# Nanobody substitutions against an archaeal RelE/ParE family toxin

The target is an archaeal toxin of the RelE/ParE family, from a type II toxin-antitoxin system. Its site comprises a strand near the N-terminus, a neighbouring helix, and a patch of helix and loop nearer the C-terminus. The binder is a 115-residue nanobody (VHH).

Target sequence: MTYDLYETDKAEKSRKRLEKGGTHIKKSIRKAYEKLSQNPEFGTTFLEGTLRGKRRLKFMGNRLRITFAICEQCRSLGHKELNNCHDCERIPNKAIKIFDVFFRGRGY

Starting nanobody: EVQLVESGGGLVQTGDSLRLSCAASGSTVGNNLMAWFRQAPGKQRELVARVTKGGSTEYADFAKVRFTISRDTAKQTVYLQMSSLRPEDTAVYYCAVREWVLAYWGQGTQVTVSS

A model of the two together, with the target as the first chain:
């Protein structure tokens, strides 16, 4: 029905840092996480280059970004070696791995 | 923020019982779902049992008769009582917590059942 979200250490730190910027940012990140939990493919795209294997969601007026993977797709598309999650074997297929949350023009 | 500490695993014989415990810390508001999963060598991780904040439980078919999940909401602790253990129950047992959309895993506790 829905996807559970698993953050990397980097993503957790980035999210908490951004949330210190105010309630509006915190609410926007929370809404984006709920969107990914419910429908991670719609409105998101695969990235290229050094971020190959990851997807991106733009939110809050395209000022914020989340990089993530849908774990089942990561495994089936052969992206495991690109994303190299050390906890991959403990994360179910119906899950989202959040790699980072950041402002436009950072994190890439 | 949420940390999970599992205990109670070990080496036992067929027919024995074990009680696994998992204490969750780092949250003062217990609006969470707590669960046990297991992963045997070479197999996919599978749900054993889960319990909601309200006390509703769900069990995998293999666990319905032999295993009981319970929680102590005041201590933010979940238990798995396992009885009539069999060699096929040999696995690493993981405590899991879902708080909102975010999920957390413990490091796991090994249960080994010898024949």
């Amino acid at each position: 029905m829905t996807y559970d979200l698993y953050e990397t250490d980097k993503a957790e730190k980035s999210r908490k840092r951004l949330e210190k910027g105010g309630t509006h940012i915190k609410k926007s990140i929370r809404k984006a996480y709920e969107k990914l939990s419910q429908n991670p493919e719609f409105g998101t795209t695969f990235l290229e280059g050094t971020l190959r294997g990851k997807r991106r969601l733009k939110f809050m007026g395209n000022r914020l970004r989340i990089t993530f993977a849908i774990c089942e797709q990561c495994r089936s598309l052969g992206h495991k070696e690109l994303n190299n999650c050390h906890d991959c074997e403990r994360i179910p297929n119906k899950a989202i791995k959040i790699f980072d949350v950041f402002f436009r023009g950072r994190g890439y | 923020e949420v940390q999970l500490v599992e205990s109670g695993g070990g080496l036992v014989q067929t027919g024995d019982s074990l009680r696994l415990s998992c204490a969750a810390s780092g949250s003062t508001v217990g609006n969470n779902l707590m669960a046990w999963f297991r992963q045997a060598p070479g197999k996919q991780r599978e749900l054993v049992a889960r319990v909601t904040k309200g006390g509703s439980t769900e069990y995998a078919d293999f666990a319905k008769v032999r295993f009981t999940i319970s929680r102590d909401t005041a201590k933010q602790t979940v238990y798995l009582q396992m009885s009539s253990l069999r060699p096929e129950d040999t696995a690493v047992y993981y405590c899991a917590v879902r708080e909102w959309v975010l999920a957390y895993w413990g490091q796991g506790t090994q249960v080994t059942v010898s024949s």

All structures and binding effects described here are computed, not measured. Residues are numbered sequentially along each chain, without an antibody numbering scheme. Each design is made from, and compared with, the best one so far, called the parent.

In the starting model, the binder's CDR3 pairs backbone to backbone with the target strand (D4 to E7) and rests against the helix (R30 to S37). Binder framework residues R45, Y94 and W105 meet the target around R90.

## 1. V101R

Binder V101, in CDR3, hydrogen-bonds through its backbone to target L5 and packs against L5, Y33, E34 and S37. If it is replaced by arginine, the nanobody is predicted to bind less strongly. The variant cannot be placed reliably on the target. Although target E34 offers an opposite charge, a long, charged side chain probably fits poorly between strand and helix.

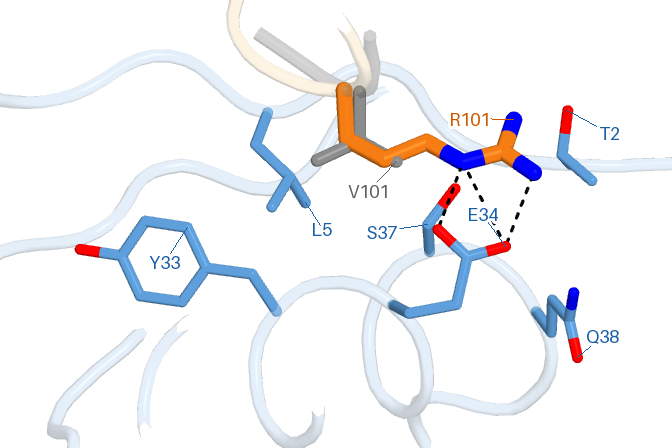
V101R near target L5, Y33, E34 and S37, with the old side chain in gray, the new one in orange and target residues in blue. Each close-up shows one of several predicted models, with close polar atoms joined by dashes; some don't hold up in repeat predictions, and the text doesn't count them.

## 2. R98K, W100F and A103P

In CDR3, R98 forms a salt bridge with target D4, while W100 lies against target R30, Y33 and E34 and hydrogen-bonds to E34. A103 touches target D4 and Y6 and pairs with the L5 backbone. The R98K/W100F/A103P variant is predicted to bind worse, and its position is uncertain. Phenylalanine lacks the indole NH and proline lacks the backbone NH, so lost hydrogen bonds are plausible, but no single substitution can be blamed.

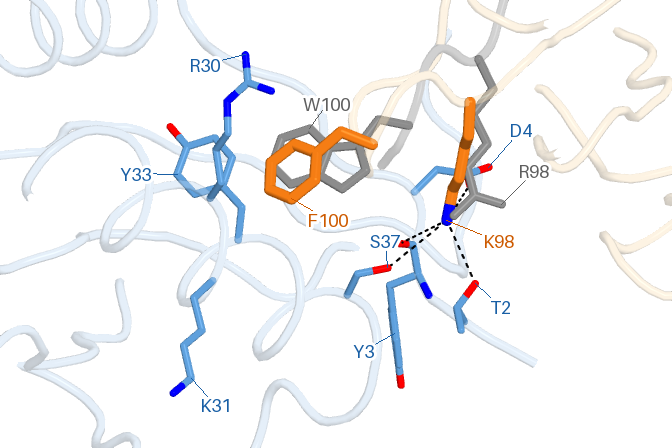
W100F and R98K near target D4, R30, Y33 and S37.

## 3. W100Y

Binder W100 covers R30, Y33 and E34 on the target helix. With tyrosine in its place, predicted affinity falls, and no dependable binding mode emerges. Aromatic character alone appears insufficient: tyrosine has a smaller ring and presents its hydrogen-bond donor in a different place, which may suit target E34 less well.

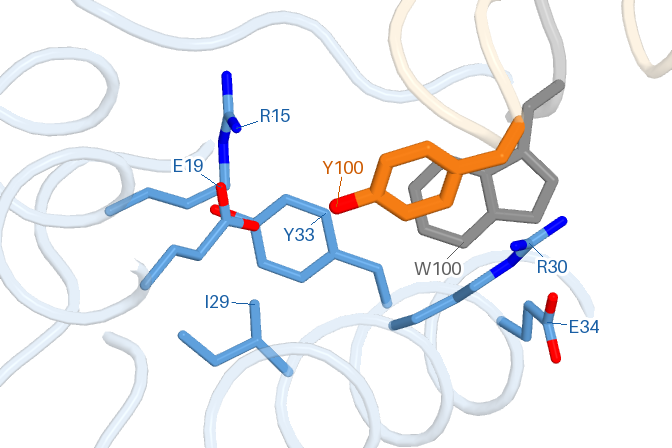
W100Y near target R30, Y33 and E34.

## 4. R98N, L102M and A103V

Binder R98 pairs with target D4, L102 packs against target L5, E7 and Y33, and A103 lies along the target strand. The predicted effect of R98N, L102M and A103V together is probably neutral, and the parent is retained.

N98 only grazes target D4, M102 makes marginal contact with L5, and V103 has no persistent partner. Binder W100 loses its packing on target E34, and binder R45 loses its hydrogen bond to the R90 backbone. However, R50 in CDR2 gains a salt bridge to target D4, which may offset these losses.

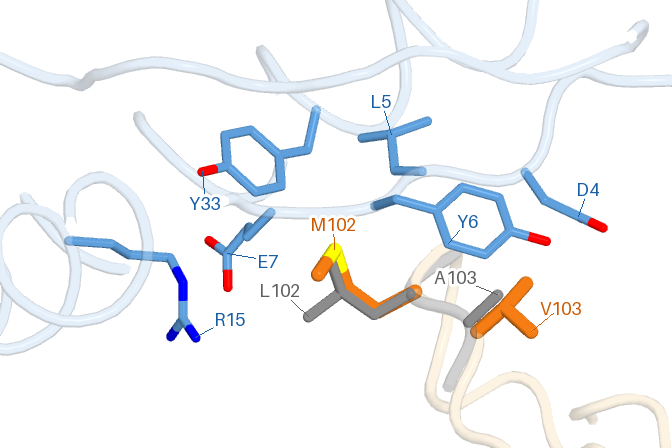
L102M and A103V near target D4, L5, Y6, E7 and Y33.

## 5. R98G, W100R and A103D

Binder R98 and A103 both contact target D4, and W100 lies on the helix. Following R98G, W100R and A103D, predicted affinity decreases sharply relative to the parent. The model settles on no clear complex. Charge repulsion may contribute, since the design removes a positive partner of target D4, puts an acid beside it, and brings an arginine near target R30.

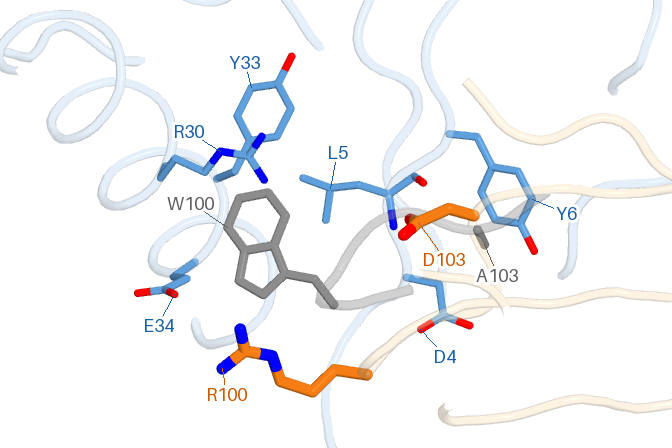
W100R and A103D, with the variant superimposed on the parent's pose, near target D4, Y6, R30 and E34.

## 6. V101T

Binder V101 sits among target L5, Y33, E34 and S37. If it becomes threonine, binding is expected to weaken. The variant has no well-defined placement. Threonine has nearly the shape of valine but exchanges a methyl for a hydroxyl, which suggests that this spot needs a nonpolar group as well as the proper size.

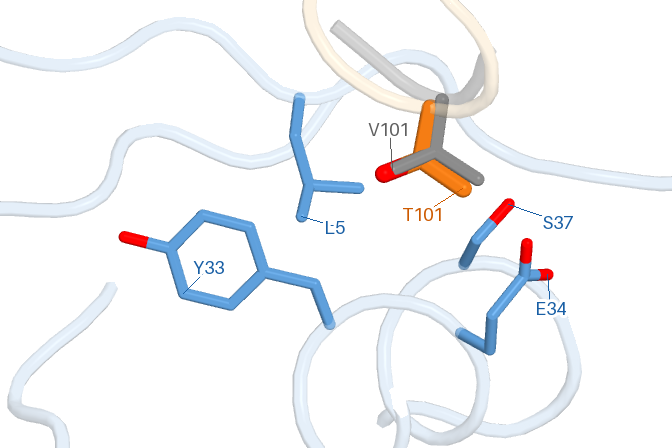
V101T near target L5, Y33, E34 and S37.

## 7. V101M, L102I and A103T

Binder V101, L102 and A103 all contact target L5, and the first two also reach Y33. The V101M/L102I/A103T variant binds worse in the prediction, with its orientation unresolved. A longer side chain at 101 and β-branching at 102 and 103 could disturb the fit along the strand, although their effects cannot be separated.

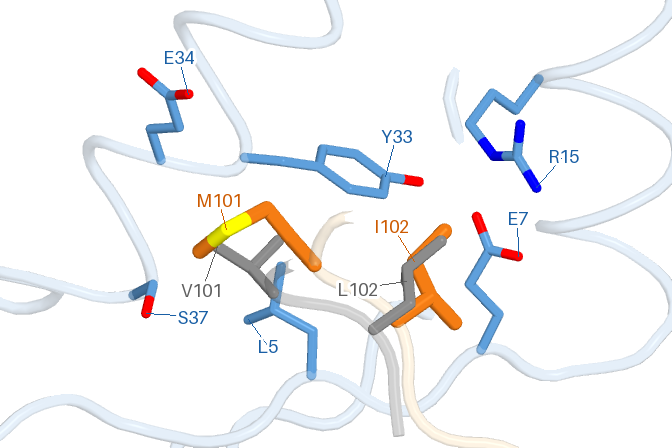
V101M and L102I near target L5, E7, Y33 and E34.

## 8. W100K and A103Y

Binder W100 packs on the target helix, and A103 on target D4 and Y6. With W100K and A103Y, computed affinity falls. No trustworthy complex is available to explain why. Lysine gives up the broad indole surface, and tyrosine adds considerable bulk beside the strand, so either may contribute.

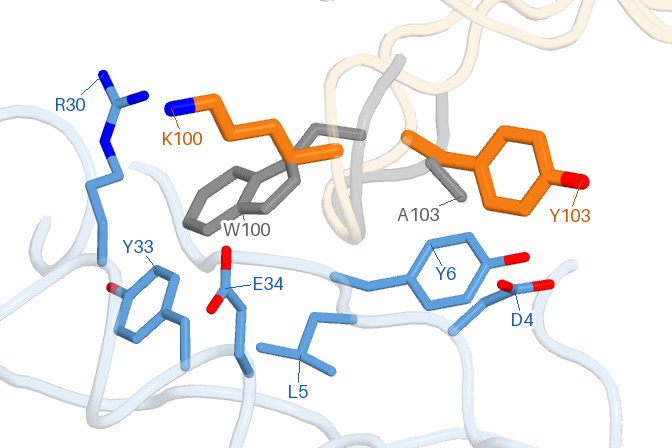
A103Y and W100K near target D4, Y6, R30 and E34.

## 9. V101F

Binder V101 occupies the space between target L5 and the helix residues Y33, E34 and S37. For V101F, the prediction is a probable impairment of binding, and the pose is uncertain. Phenylalanine is nonpolar but much larger than valine. Together with the arginine and threonine results, this points to a tight space that favors a small hydrophobic residue.

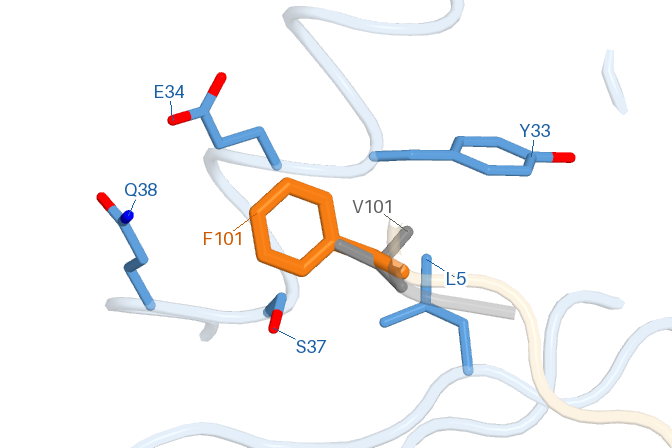
V101F near target L5, Y33, E34 and S37.

## 10. W100Y, V101Y and A103I

Binder W100 and V101 share target Y33 and E34, while A103 rests on target D4 and Y6. After W100Y, V101Y and A103I, modelled affinity decreases relative to the parent. The variant is not convincingly positioned. W100Y is already unfavorable alone, and tyrosine at 101 probably crowds the site as phenylalanine appears to.

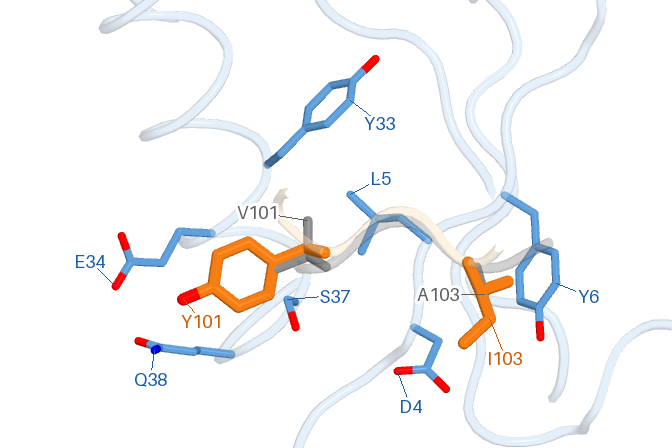
V101Y and A103I near target D4, L5, Y6, Y33 and E34.

## 11. R98Y and W100N

Binder R98 makes the salt bridge to target D4, and W100 packs on the helix and hydrogen-bonds to E34. If they are changed to tyrosine and asparagine, the nanobody is predicted to bind more strongly. This design becomes the parent.

Y98 packs against target D4 and hydrogen-bonds to it, while binder R50 takes over the salt bridge. N100 hydrogen-bonds to the target R30 backbone and contacts R30 and E34. Framework Q44 now reaches target R75 and the C88 backbone. Binder R45 loses its hydrogen bond to target R90, and A103 its packing on D4. The gain may come from this wider rearrangement, and neither substitution can be credited alone.

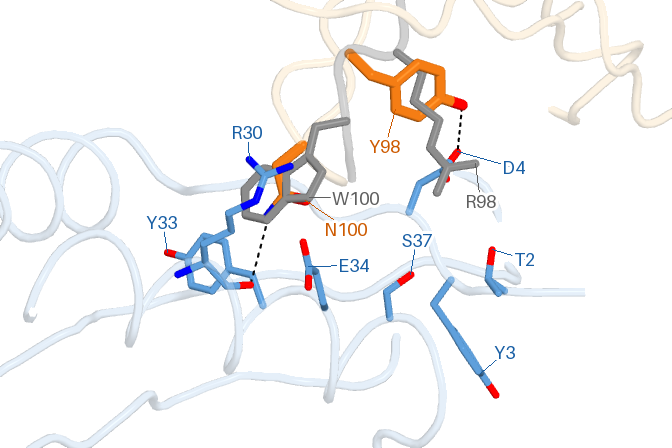
W100N and R98Y near target D4, R30, Y33 and E34.

## 12. L102Y

In the new parent, binder L102 still packs against target L5, E7 and Y33. The L102Y variant is predicted to bind far worse, and no reliable complex is obtained. The hydroxyl may be poorly accommodated in this partly nonpolar site, or the ring may not fit the loop carrying Y98 and N100.

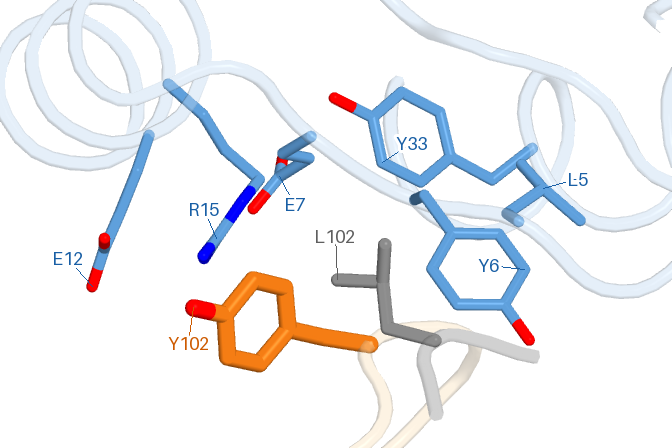
L102Y near target L5, E7, R15 and Y33.

## 13. R50K, V101I and L102I

Binder R50 forms the salt bridge with target D4, and V101 and L102 pack on target L5 and Y33. With R50K, V101I and L102I, predicted affinity falls steeply. The binding mode is undetermined. Each substitution preserves charge or hydrophobicity, so the combined loss suggests that exact shape matters at one or more of these positions.

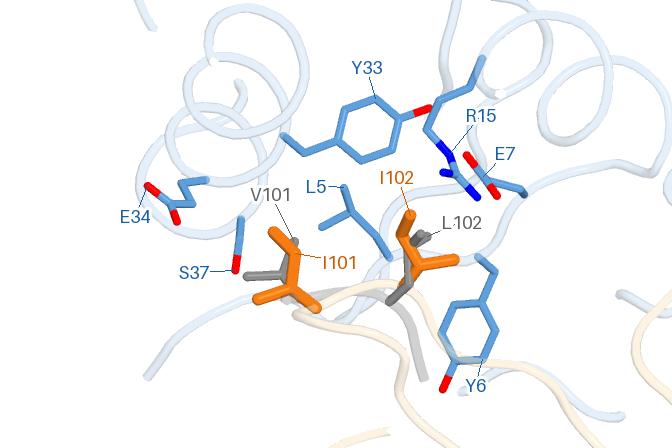
V101I and L102I near target L5, E7, Y33 and E34.

## 14. Y98R

Binder Y98 packs against and hydrogen-bonds to target D4. Restoring arginine is predicted to be a severe impairment, and the variant's placement is unclear. It differs from the starting nanobody only by W100N. The benefit in design 11 therefore appears to need Y98 alongside N100, and an opposite charge near target D4 is not sufficient.

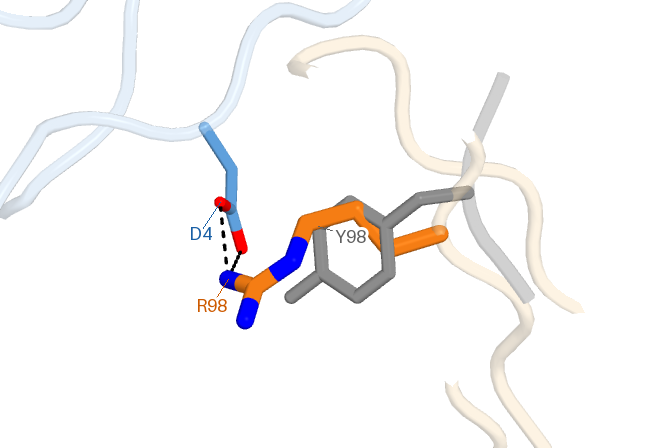
Y98R near target D4.

## 15. R50V and V101P

Binder R50 pairs with target D4, and V101 hydrogen-bonds to the target L5 backbone. Following R50V and V101P, expected affinity decreases greatly relative to the parent. The model offers no credible arrangement. Valine cannot form a salt bridge, and proline constrains the backbone and removes its NH, so both contacts are plausibly at risk.

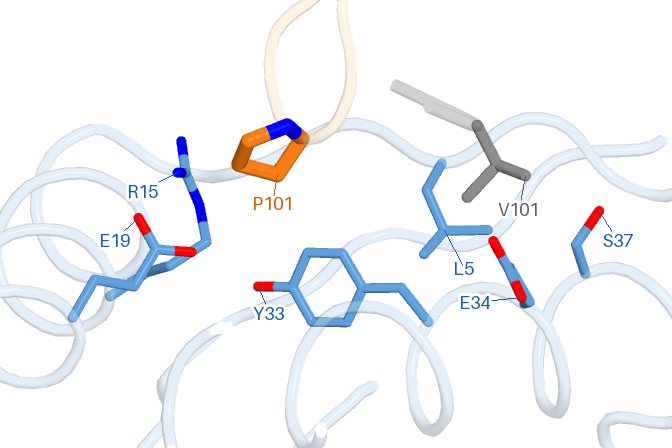
V101P, with the variant superimposed on the parent's pose, near target L5, Y33, E34 and S37.

## 16. Y98R, N100W and L102F

Binder Y98 contacts target D4, N100 contacts R30 and E34, and L102 contacts L5, E7 and Y33. If these become arginine, tryptophan and phenylalanine, the nanobody is predicted to bind far more strongly. This design becomes the parent.

R98 regains the salt bridge to target D4 and adds hydrogen bonds to T2, S37 and the Y3 backbone. W100 recovers its helix contacts, and F102 keeps the partners of leucine. Binder Q44 gains a hydrogen bond to the target E89 backbone. Binder A103 packs on target D4 again but loses its backbone bond to L5.

Because two substitutions are reversions, the design is the starting nanobody plus L102F, which isolates that substitution as the source of the gain over the start. The ring probably fills the space by target L5 and Y33 better than leucine does. The contrast with L102Y could reflect either the hydroxyl or the different residues at 98 and 100.

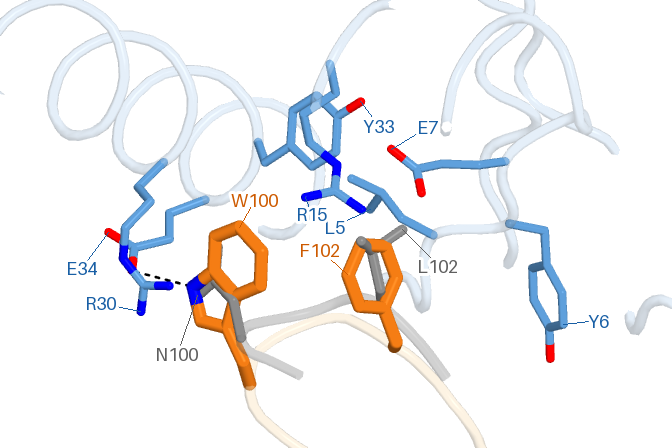
L102F and N100W near target L5, E7, R30, Y33 and E34.

## 17. L33P

Binder L33, in CDR1, has no persistent contact with the target. The L33P variant is predicted to bind better and becomes the parent. P33 also stays clear of the target, so contacts do not explain the gain. An indirect effect on loop shape or rigidity is possible.

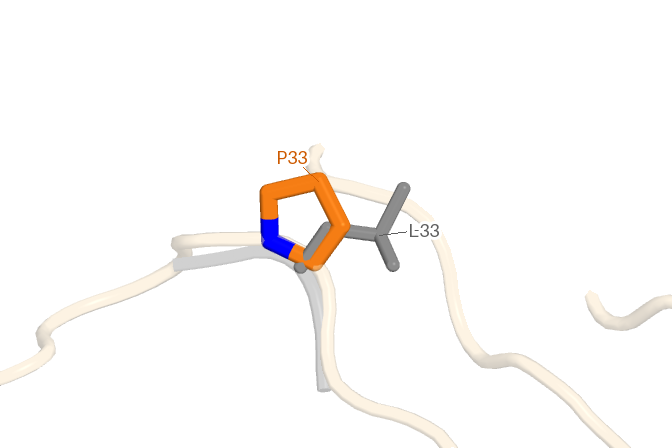
L33P in the binder, with no target residue close enough to be drawn.

## 18. E58Y, R98Q and W100Y

Binder E58, in CDR2, only brushes target M1. R98 bonds to target T2, D4 and S37, and W100 covers the helix. With E58Y, R98Q and W100Y, predicted affinity falls markedly, and the pose becomes uncertain. Glutamine cannot keep the salt bridge, and W100Y is unfavorable in design 3, so both are plausible causes. The effect of E58Y is unknown.

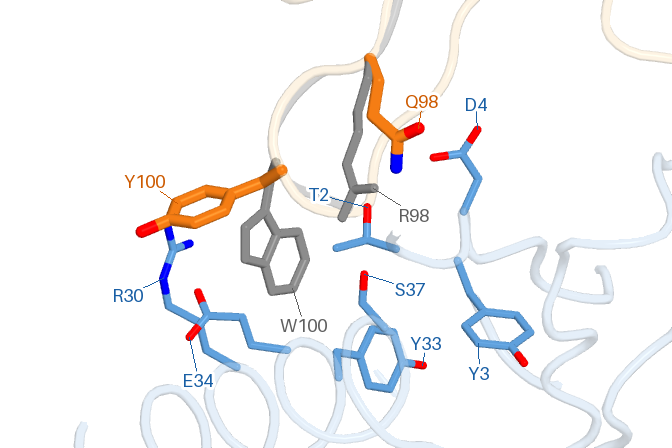
W100Y and R98Q, with the variant superimposed on the parent's pose, near target T2, D4, R30, E34 and S37.

## 19. T52V and A103H

Binder T52, in CDR2, makes no lasting target contact, and A103 packs on target D4. For T52V with A103H, the prediction is a probable impairment, so the parent is kept. V52 remains out of contact. H103 hydrogen-bonds to target D4 and packs on D4 and Y6, and binder R50 gains a salt bridge to D4. These added contacts do not explain the loss, which might reflect strain from histidine or an indirect effect of V52.

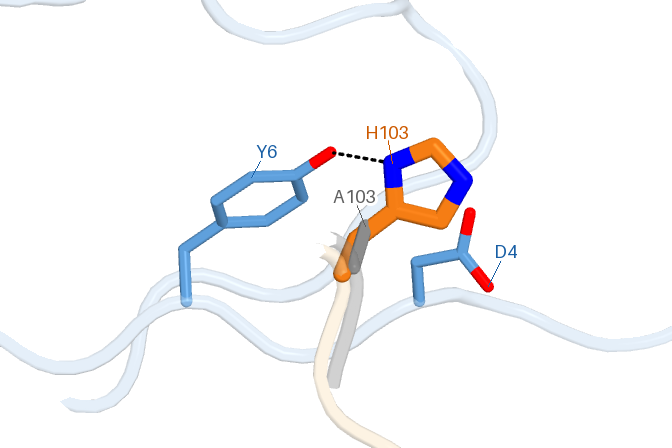
A103H near target D4 and Y6.

## The best design

Design 17 is the best overall. It differs from the start by L33P and L102F, is predicted to bind far more strongly, and has a confidently modelled interface.

Final nanobody: EVQLVESGGGLVQTGDSLRLSCAASGSTVGNNPMAWFRQAPGKQRELVARVTKGGSTEYADFAKVRFTISRDTAKQTVYLQMSSLRPEDTAVYYCAVREWVFAYWGQGTQVTVSS

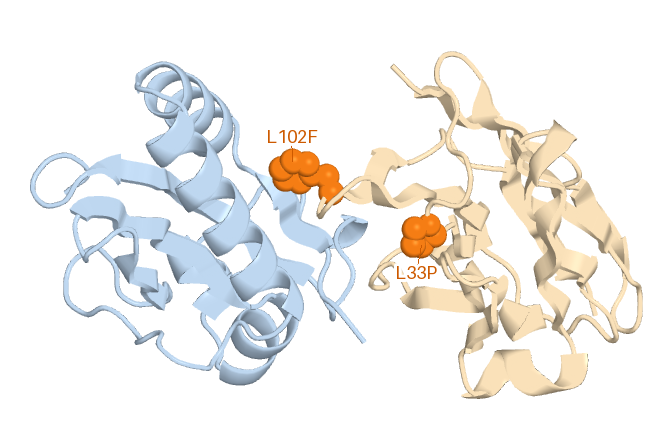
The final complex, with the target in pale blue, the binder in pale orange and the side chains that differ from the start as orange spheres.

## What this target wants from a binder

The predictions favor a CDR3 that lies along the target strand and fits closely against the helix. Binder position 101 calls for valine, small and nonpolar, with its backbone bonded to target L5. Position 102 is best served by phenylalanine against target L5, E7 and Y33. It works with W100, which covers target R30, Y33 and E34, and R98, which engages target T2, D4 and S37. Y98 with N100 is an alternative pair, and in it R50 supplies the charge for target D4. Alanine remains the preferred choice at 103, although substitutions there are only tested in combination.

The framework provides a second contact area. Binder Q39, Q44 and R45 hydrogen-bond to the target backbone around E89, while F37 and W105 pack on target P92 and W105 also on Y6. Away from the interface, proline is favored at binder position 33.

The predictions disfavor polar or bulky residues at 101, tyrosine at 100, tyrosine at 102 in the Y98/N100 loop, and N100 paired with R98. Designs with proline at 101 or 103, or an acid beside target D4, also fare poorly, though each carries other substitutions. Neither chemical similarity nor extra contacts ensures better predicted binding at this site.